User: What chemical problem does this site on a bacterial HNH endonuclease pose for an antibody Fv?

Target: MEAALQRRVWRRADGRCEYCHLPQAGSQAAFEIDHIVARHHHGRTVPGNLALSCAVCNGYKGPNLTGRDPRSGKITPLFHPRRHKWSYHFRYEGGTRIGRTVIGRTTVGVLRINHP

Starting design: VH: QVQLQQSDAELVKPGASVKISCKASGYTSIGLIIHWVKQKPEQGLEWIGYIFVGKSRAKYNEKFKGKATLTADKSSSTAYMQLNSLTSEDSAVYFCKMGLSTYWGQGTTLTVSS VL: DIVMTQSQKFMSTSLGNRVSVTCKASQNIIGPVAWFQQKPGQSPKTLIYSASTRSSGVPDRFTGSGSGTDFTLTINNVQSEDLAEYFCQQTFQRPYTFGGGTKLEIK

A model of the two together, with the target as the first chain:
Amino acid sequence: MEAALQRRVWRRADGRCEYCHLPQAGSQAAFEIDHIVARHHHGRTVPGNLALSCAVCNGYKGPNLTGRDPRSGKITPLFHPRRHKWSYHFRYEGGTRIGRTVIGRTTVGVLRINHP
Amino acid sequence: QVQLQQSDAELVKPGASVKISCKASGYTSIGLIIHWVKQKPEQGLEWIGYIFVGKSRAKYNEKFKGKATLTADKSSSTAYMQLNSLTSEDSAVYFCKMGLSTYWGQGTTLTVSS
Amino acid sequence: DIVMTQSQKFMSTSLGNRVSVTCKASQNIIGPVAWFQQKPGQSPKTLIYSASTRSSGVPDRFTGSGSGTDFTLTINNVQSEDLAEYFCQQTFQRPYTFGGGTKLEIK
Repeated sequence: MEAALQRRVWRRADGRCEYCHLPQAGSQAAFEIDHIVARHHHGRTVPGNLALSCAVCNGYKGPNLTGRDPRSGKITPLFHPRRHKWSYHFRYEGGTRIGRTVIGRTTVGVLRINHP
Repeated sequence: QVQLQQSDAELVKPGASVKISCKASGYTSIGLIIHWVKQKPEQGLEWIGYIFVGKSRAKYNEKFKGKATLTADKSSSTAYMQLNSLTSEDSAVYFCKMGLSTYWGQGTTLTVSS
Repeated sequence: DIVMTQSQKFMSTSLGNRVSVTCKASQNIIGPVAWFQQKPGQSPKTLIYSASTRSSGVPDRFTGSGSGTDFTLTINNVQSEDLAEYFCQQTFQRPYTFGGGTKLEIK
């Protein structure tokens, strides 16, 4: 991946994981650029398919594009940082990220966003 | 209190393999990421790779692909690094560490000697 | 790979002085640079992460700064326990490379 593209992704994320909004500043976790659609699934290396991710979100997401909504059991898409609005799918309750929608709940569960 | 405890020093012959362990205590395996670092005497530090313990998902420095294999046991919060086809260039102190945190293991000295 | 260069391999100073350990990246980077302290026979200790955030228990006389290609660890009011080797590391792009180290001594 070209250095200019990496810098663009990092700047666009404004110092936060684009899945859980964990700030990079003050975080001890490594942050990495994630292919939203994994290359394993033929995802391209372009700005529209890239997101900055903390190591935990990246680790649990892996190549997954969907998960099971814990409330309904339905197979549901994960939150997409380029296509979805974070505040539409999540809210804070103290330090906890609450899924507001089927996508939000599924993403919280699959990515283990509220792990200790 | 989080602690990273590594296995004891190893003295091995060239061509052998060794498996070094790193046990995290006082921390759950959820979110546990263990990095491995090589230090030769009077030389710098080299990043080998990391393993995401919860899914046994590893990433490697290309320099160490084929030399190092990272595995994990989620139930015991233990990461392992196997080094293959050992040569004198593999003689070093190997550290595990948890992310970018202050939690470094005590180091494992590997001596490869004929 | 991104090369992290610590051009000063060896530095000597007096107690109470201010010293700056520098680290230069081979390309413009955005994101975390960490600083480690290593005393002889010991494991490294993380001093600074995310370029400027001090780890728990690290005295405030240690400060990290810089961006782009130039990063600095500043030690104010040097104490005798600061005798160590200091390393930088970038975590912008795998492999997460370290600088070659800077040994600090006190006259």

Expert: The surface mixes charged, greasy and polar groups. One target helix displays W10 beside R7 and R11, a loop exposes backbone from Q24 to A30, a strand carries acidic E32, and another helix offers A55, V56 and Y60. Numbering is sequential along each chain. All structures and binding effects here are computed, not measured.

User: Is light Y96F predicted to bind more tightly or loosely than the start?

Expert: Neither; predicted affinity is similar, so the start remains the working design. The ring still lies against target E32 but loses its hydrogen bond, suggesting the hydroxyl is dispensable.

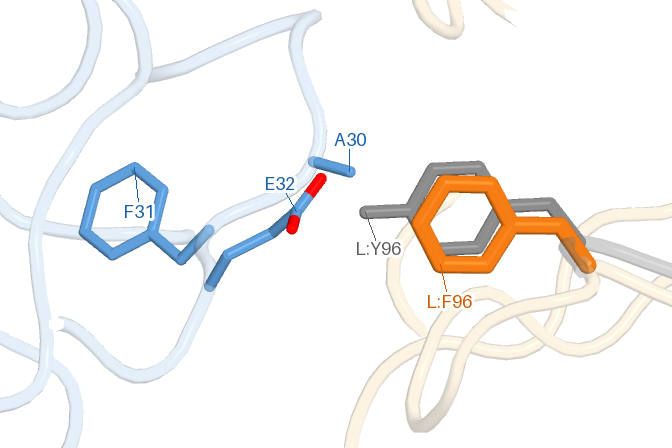
Light Y96F beside target A30, F31 and E32, with the old side chain gray, the new one orange and target residues blue. Throughout, dashed lines are the polar contacts of just the one model drawn; the discussion ignores those that don't recur across predictions.

User: Should light Y49R count as a downgrade?

Expert: No, it is predicted to be a lateral move, and is not kept. This framework tyrosine rests on target S27 and Q28, while arginine reaches only Q28. Heavy L100 also stops packing against Q28, at no evident cost.

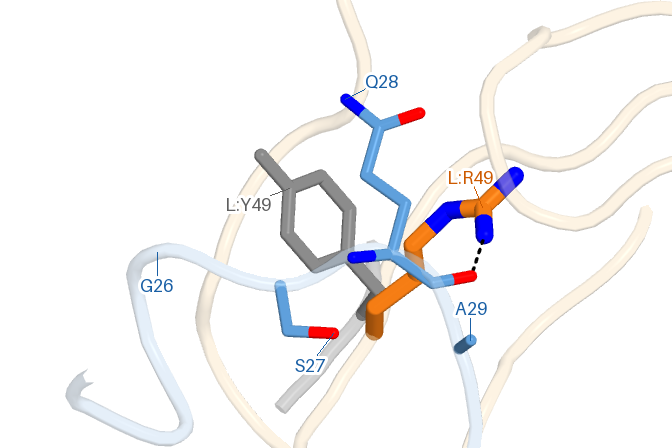
Light Y49R with target S27 and Q28.

User: With heavy I30L/R57L and light F92G/Q93Y, would the binder hold more firmly?

Expert: No, far less firmly in the prediction. Heavy L57 loses arginine's hydrogen bond to the target G59 backbone. Light G92 removes a ring lying across target Q6, R7 and W10, and light Y93 trades a hydrogen bond to Q6 for packing on Q6 and W10. New backbone hydrogen bonds, from heavy L30 to target Y60 and light G92 to W10, apparently cannot compensate.

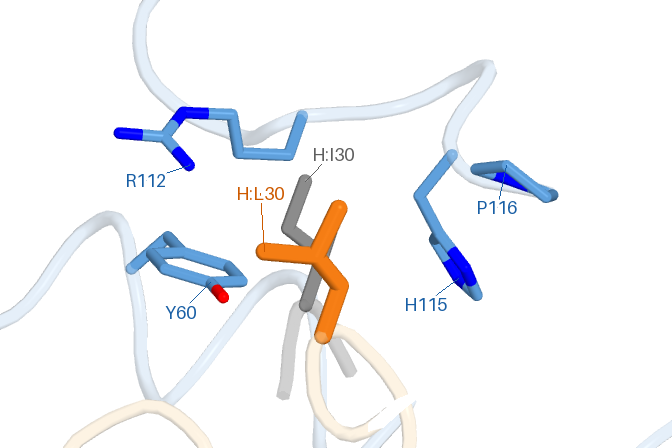
Heavy I30L with target Y60, R112 and H115.

User: Is heavy G54Y/S101G with light I30V/F92V tighter or looser?

Expert: Far looser, as modelled, with no reliable bound arrangement. Both valines shrink side chains covering target R7 and W10, heavy G101 drops a side chain touching Q28, and heavy Y54 adds bulk near Y60. Any could contribute.

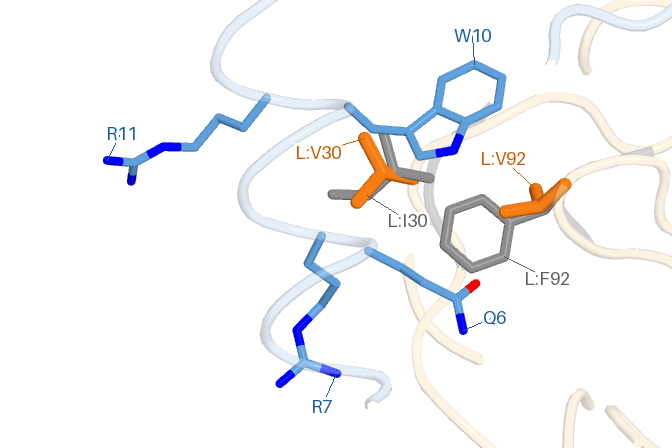
Light I30V/F92V with target Q6, R7, W10 and R11.

User: Is light Y96G a step down?

Expert: Yes, a predicted downgrade. Glycine loses both the packing and the hydrogen bond with target E32, and CDR-H3 rearranges its contacts around Q28 and A29. Since phenylalanine is tolerated, the missing ring is the likelier cause.

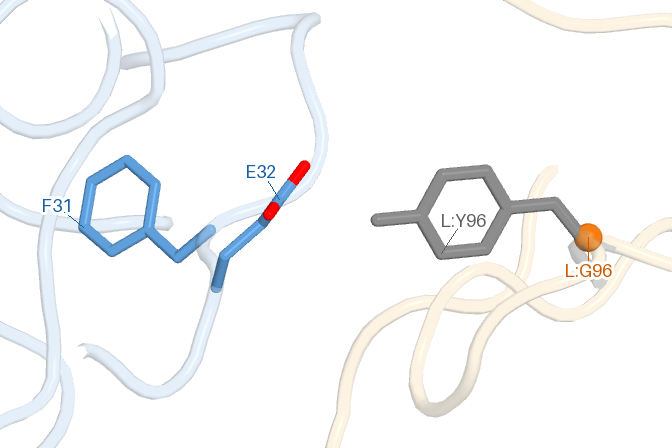
Light Y96G with target F31 and E32.

User: Would heavy Y27L with light I30D/P32Y/Y49N strengthen the hold?

Expert: No, the computed hold is far weaker. Light D30 forms a salt bridge with target R11 but gives up isoleucine's packing across R7, W10 and R11. Light Y32 keeps W10 and adds Q24, light N49 leaves the target loop, and heavy L27 loses a marginal touch on P116. One favorable charge pair does not rescue this combination.

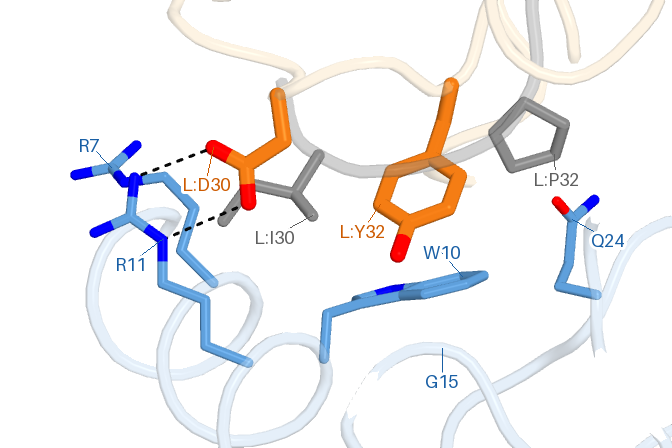
Light I30D/P32Y with target R7, W10, R11 and Q24.

User: Does light Y96T bind more tightly or loosely?

Expert: More loosely, by prediction. Threonine has a hydroxyl but seems too short to reach target E32, and makes no lasting contact. This again points to the ring.

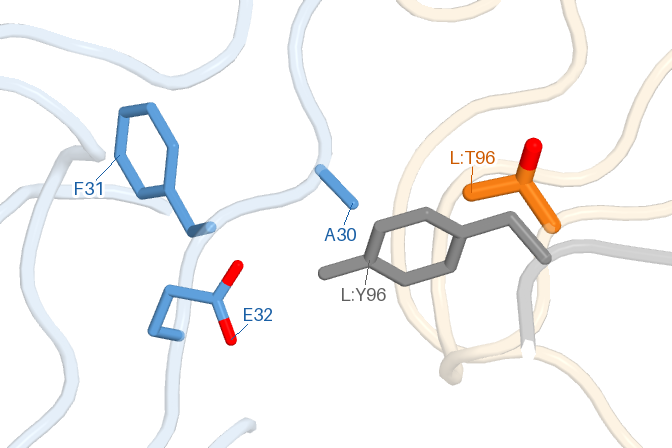
Light Y96T with target A30, F31 and E32.

User: Is heavy L100W/S101I with light S50H/F92W a downgrade?

Expert: Yes, in the model. Light H50 touches target Q24 and A25 but loses serine's hydrogen bond to the Q24 backbone. Heavy W100 shifts its packing from target Q28 to A29, and heavy I101 only grazes Q28. Light W92 covers the same residues as phenylalanine. The added bulk may fit the loop poorly, though no mutation is isolated.

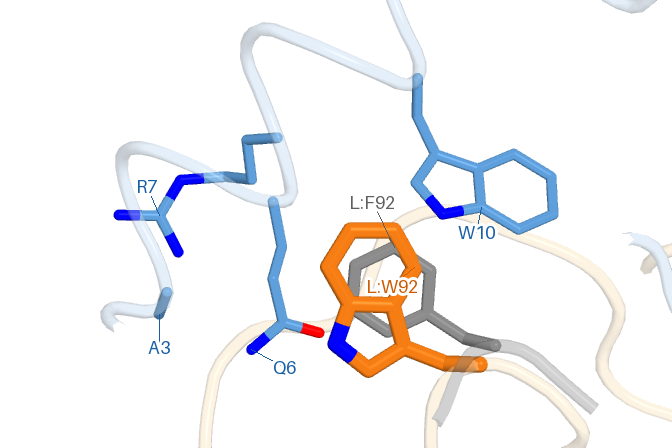
Light F92W with target Q6, R7 and W10.

User: Would heavy I33L/Y50W/L100F with light F92T grip more firmly?

Expert: No, the predicted grip is far weaker, and no dependable binding position emerges. The original side chains meet target A55, E32, Q28 and the W10 helix, respectively, so this mutant alters several patches at once and blame cannot be assigned.

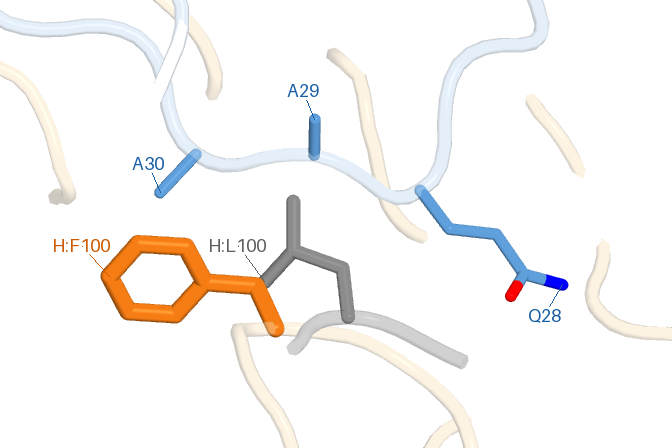
Heavy L100F with target Q28, A29 and A30.

User: Is light G31T tighter or looser?

Expert: Tighter, as predicted, and it becomes the working design. Neither residue makes steady target contact. Elsewhere, light Y49 gains packing and a hydrogen bond to the backbone at target A25, and light T91 meets A30, while light Q93 loses its packing on Q6. Replacing flexible glycine may steady CDR-L1 and adjust how the light chain sits.

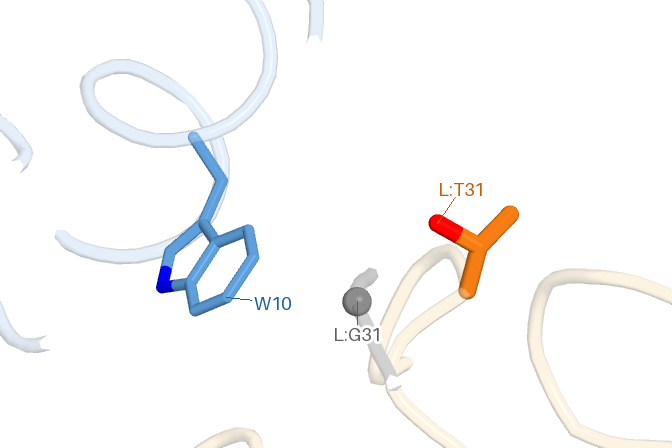
Light G31T with target W10.

User: Is heavy L100G with light T31N/P32V/T91Q a step down from there?

Expert: Yes, a modelled downgrade. Heavy L100, now resting on target A29, becomes a glycine that only brushes the loop. Light Q91 loses threonine's packing on A30, light V32 still meets W10, and light N31 remains out of contact. A new hydrogen bond from light S55 to target Q28 is evidently insufficient.

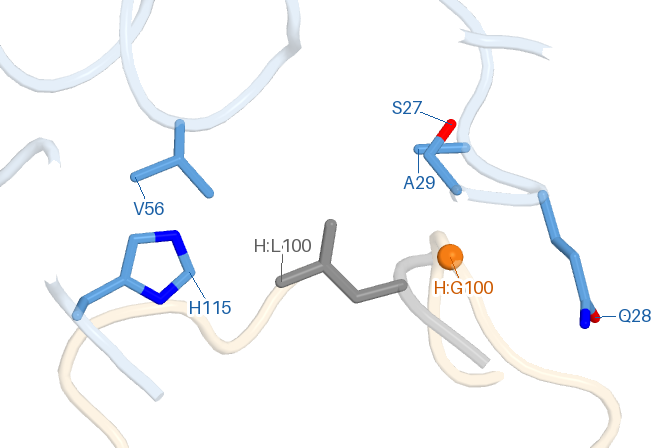
Heavy L100G with target S27, Q28 and A29.

User: Would light I30K hold more firmly?

Expert: No, far less firmly by prediction, with no trustworthy docked structure. Isoleucine lies against target W10 and both R7 and R11. Lysine would bring a positive charge beside those arginines, so repulsion and lost hydrophobic packing are plausible causes.

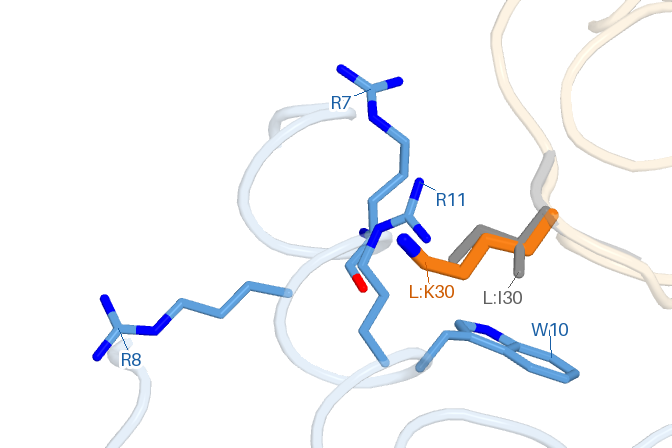
Light I30K, overlaid on the working design's pose, with target R7, W10 and R11.

User: Is heavy Y50F/F52L with light I30F/T53D tighter or looser?

Expert: Predicted binding is far looser. Heavy F50 loses the hydrogen bond to target E32, while heavy L52 keeps G59 and Y60 and adds V56. Light D53, like threonine, hardly reaches A25. Light F30 keeps its helix contacts, but light N28 loses a hydrogen bond to target R7 and light F92 comes off R7, hinting at crowding.

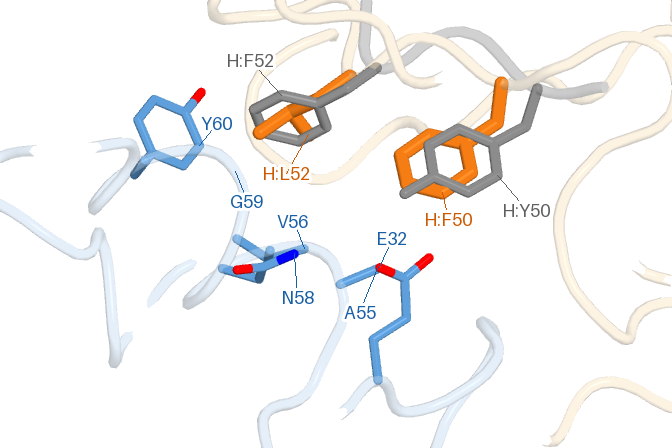
Heavy Y50F/F52L with target E32, V56, G59 and Y60.

User: Is heavy L100G alone a downgrade?

Expert: No, it is computed to be about level, and is not kept. Losing leucine's packing on target A29 costs little. The earlier loss involving this mutation therefore probably comes from the light mutations or the combination.

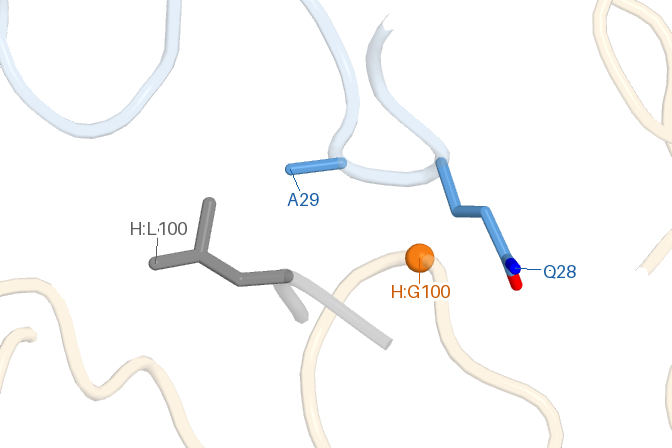
Heavy L100G, with the earlier binder overlaid on the new pose, beside target Q28 and A29.

User: Would light I30L hold more firmly?

Expert: No, about as firmly in the prediction, so isoleucine stays. Leucine, similarly sized and uncharged, covers the same target R7, W10 and R11. Light T91 slips off A30 without apparent penalty.

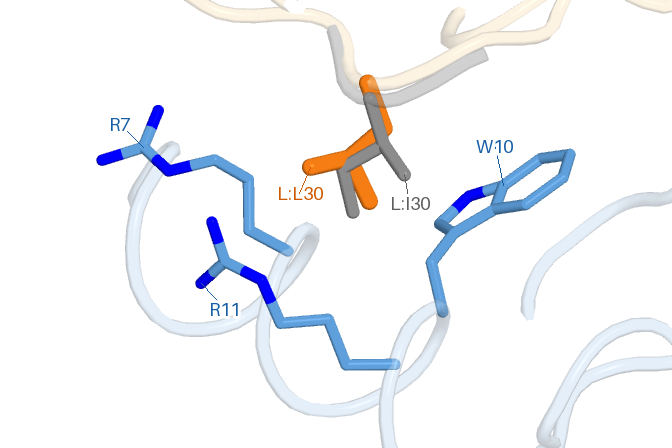
Light I30L with target R7, W10 and R11.

User: Is heavy F52L/G99D with light I30L/T53N tighter or looser?

Expert: Tighter, as modelled, and all four enter the working design. Heavy D99 packs against target A29 and hydrogen-bonds to the A30 backbone, where glycine scarcely reached the loop. Light N53 turns a glancing contact with A25 into packing and a hydrogen bond to its backbone. Heavy L52 adds target V56, as does heavy I33, and light L30 preserves the helix contacts. Short polar side chains plausibly suit the exposed backbone, but credit is shared: light I30L is neutral alone, and heavy F52L also appears in a much poorer mutant.

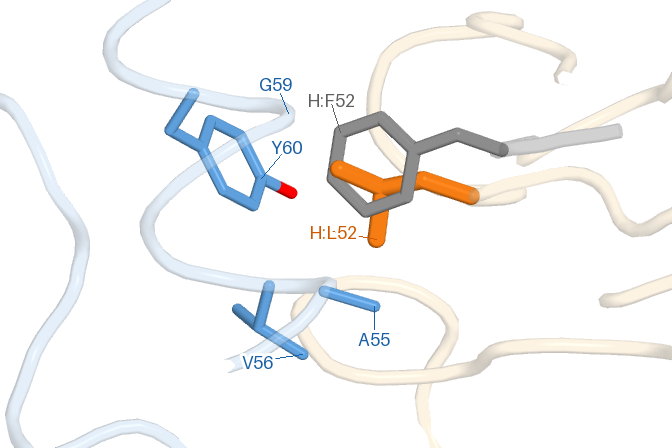
Heavy F52L with target A55, V56, G59 and Y60.

User: Should light T91K count as a downgrade?

Expert: No, it is a predicted lateral move, and threonine stays. Threonine now only skims target W10 and F31, whereas lysine hydrogen-bonds to the Q28 backbone and heavy D99 gains packing on A30. The contacts do not explain why these additions bring no gain.

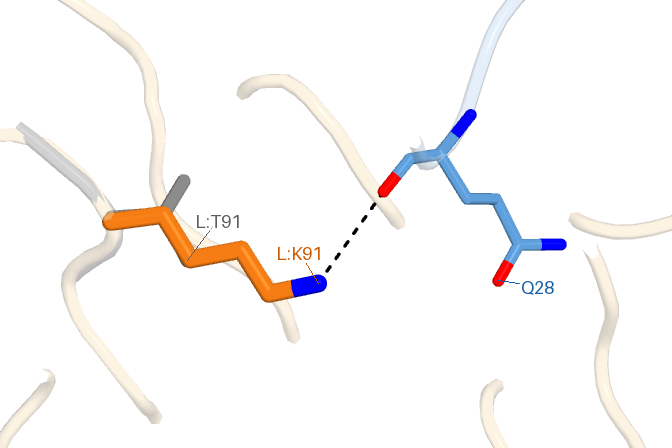
Light T91K with target Q28.

User: Which design is best overall?

Expert: The one carrying heavy F52L/G99D and light I30L/G31T/T53N, predicted to bind far better than the start, with a confidently modelled interface.

Final design: VH: QVQLQQSDAELVKPGASVKISCKASGYTSIGLIIHWVKQKPEQGLEWIGYILVGKSRAKYNEKFKGKATLTADKSSSTAYMQLNSLTSEDSAVYFCKMDLSTYWGQGTTLTVSS VL: DIVMTQSQKFMSTSLGNRVSVTCKASQNILTPVAWFQQKPGQSPKTLIYSASNRSSGVPDRFTGSGSGTDFTLTINNVQSEDLAEYFCQQTFQRPYTFGGGTKLEIK

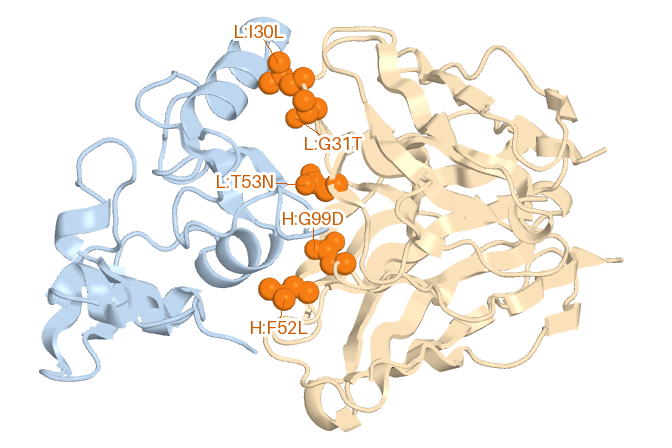
The whole final complex, with the target pale blue, the binder pale orange and side chains that differ from the start as orange spheres.

User: What does this target want from a binder?

Expert: Against target R7, W10 and R11, the predictions favor isoleucine or leucine at light 30, with threonine next door at light 31. Light F92 covers the same helix, though its replacements all come with other mutations. At target E32, they favor an aromatic ring at light 96, alongside the hydrogen bond from heavy Y50 and the salt bridge from light R94.

Along the target's Q24 to A30 loop, the best model places backbone hydrogen-bond partners at light Y49, S50 and N53 and heavy D99. Hydrophobic heavy I33 and L52 cover the patch from target A55 to Y60. Heavy 100 tolerates glycine, and light 91 tolerates lysine.

The predictions argue against lysine at light 30 and small residues at light 96, and for caution when changing several contact patches together.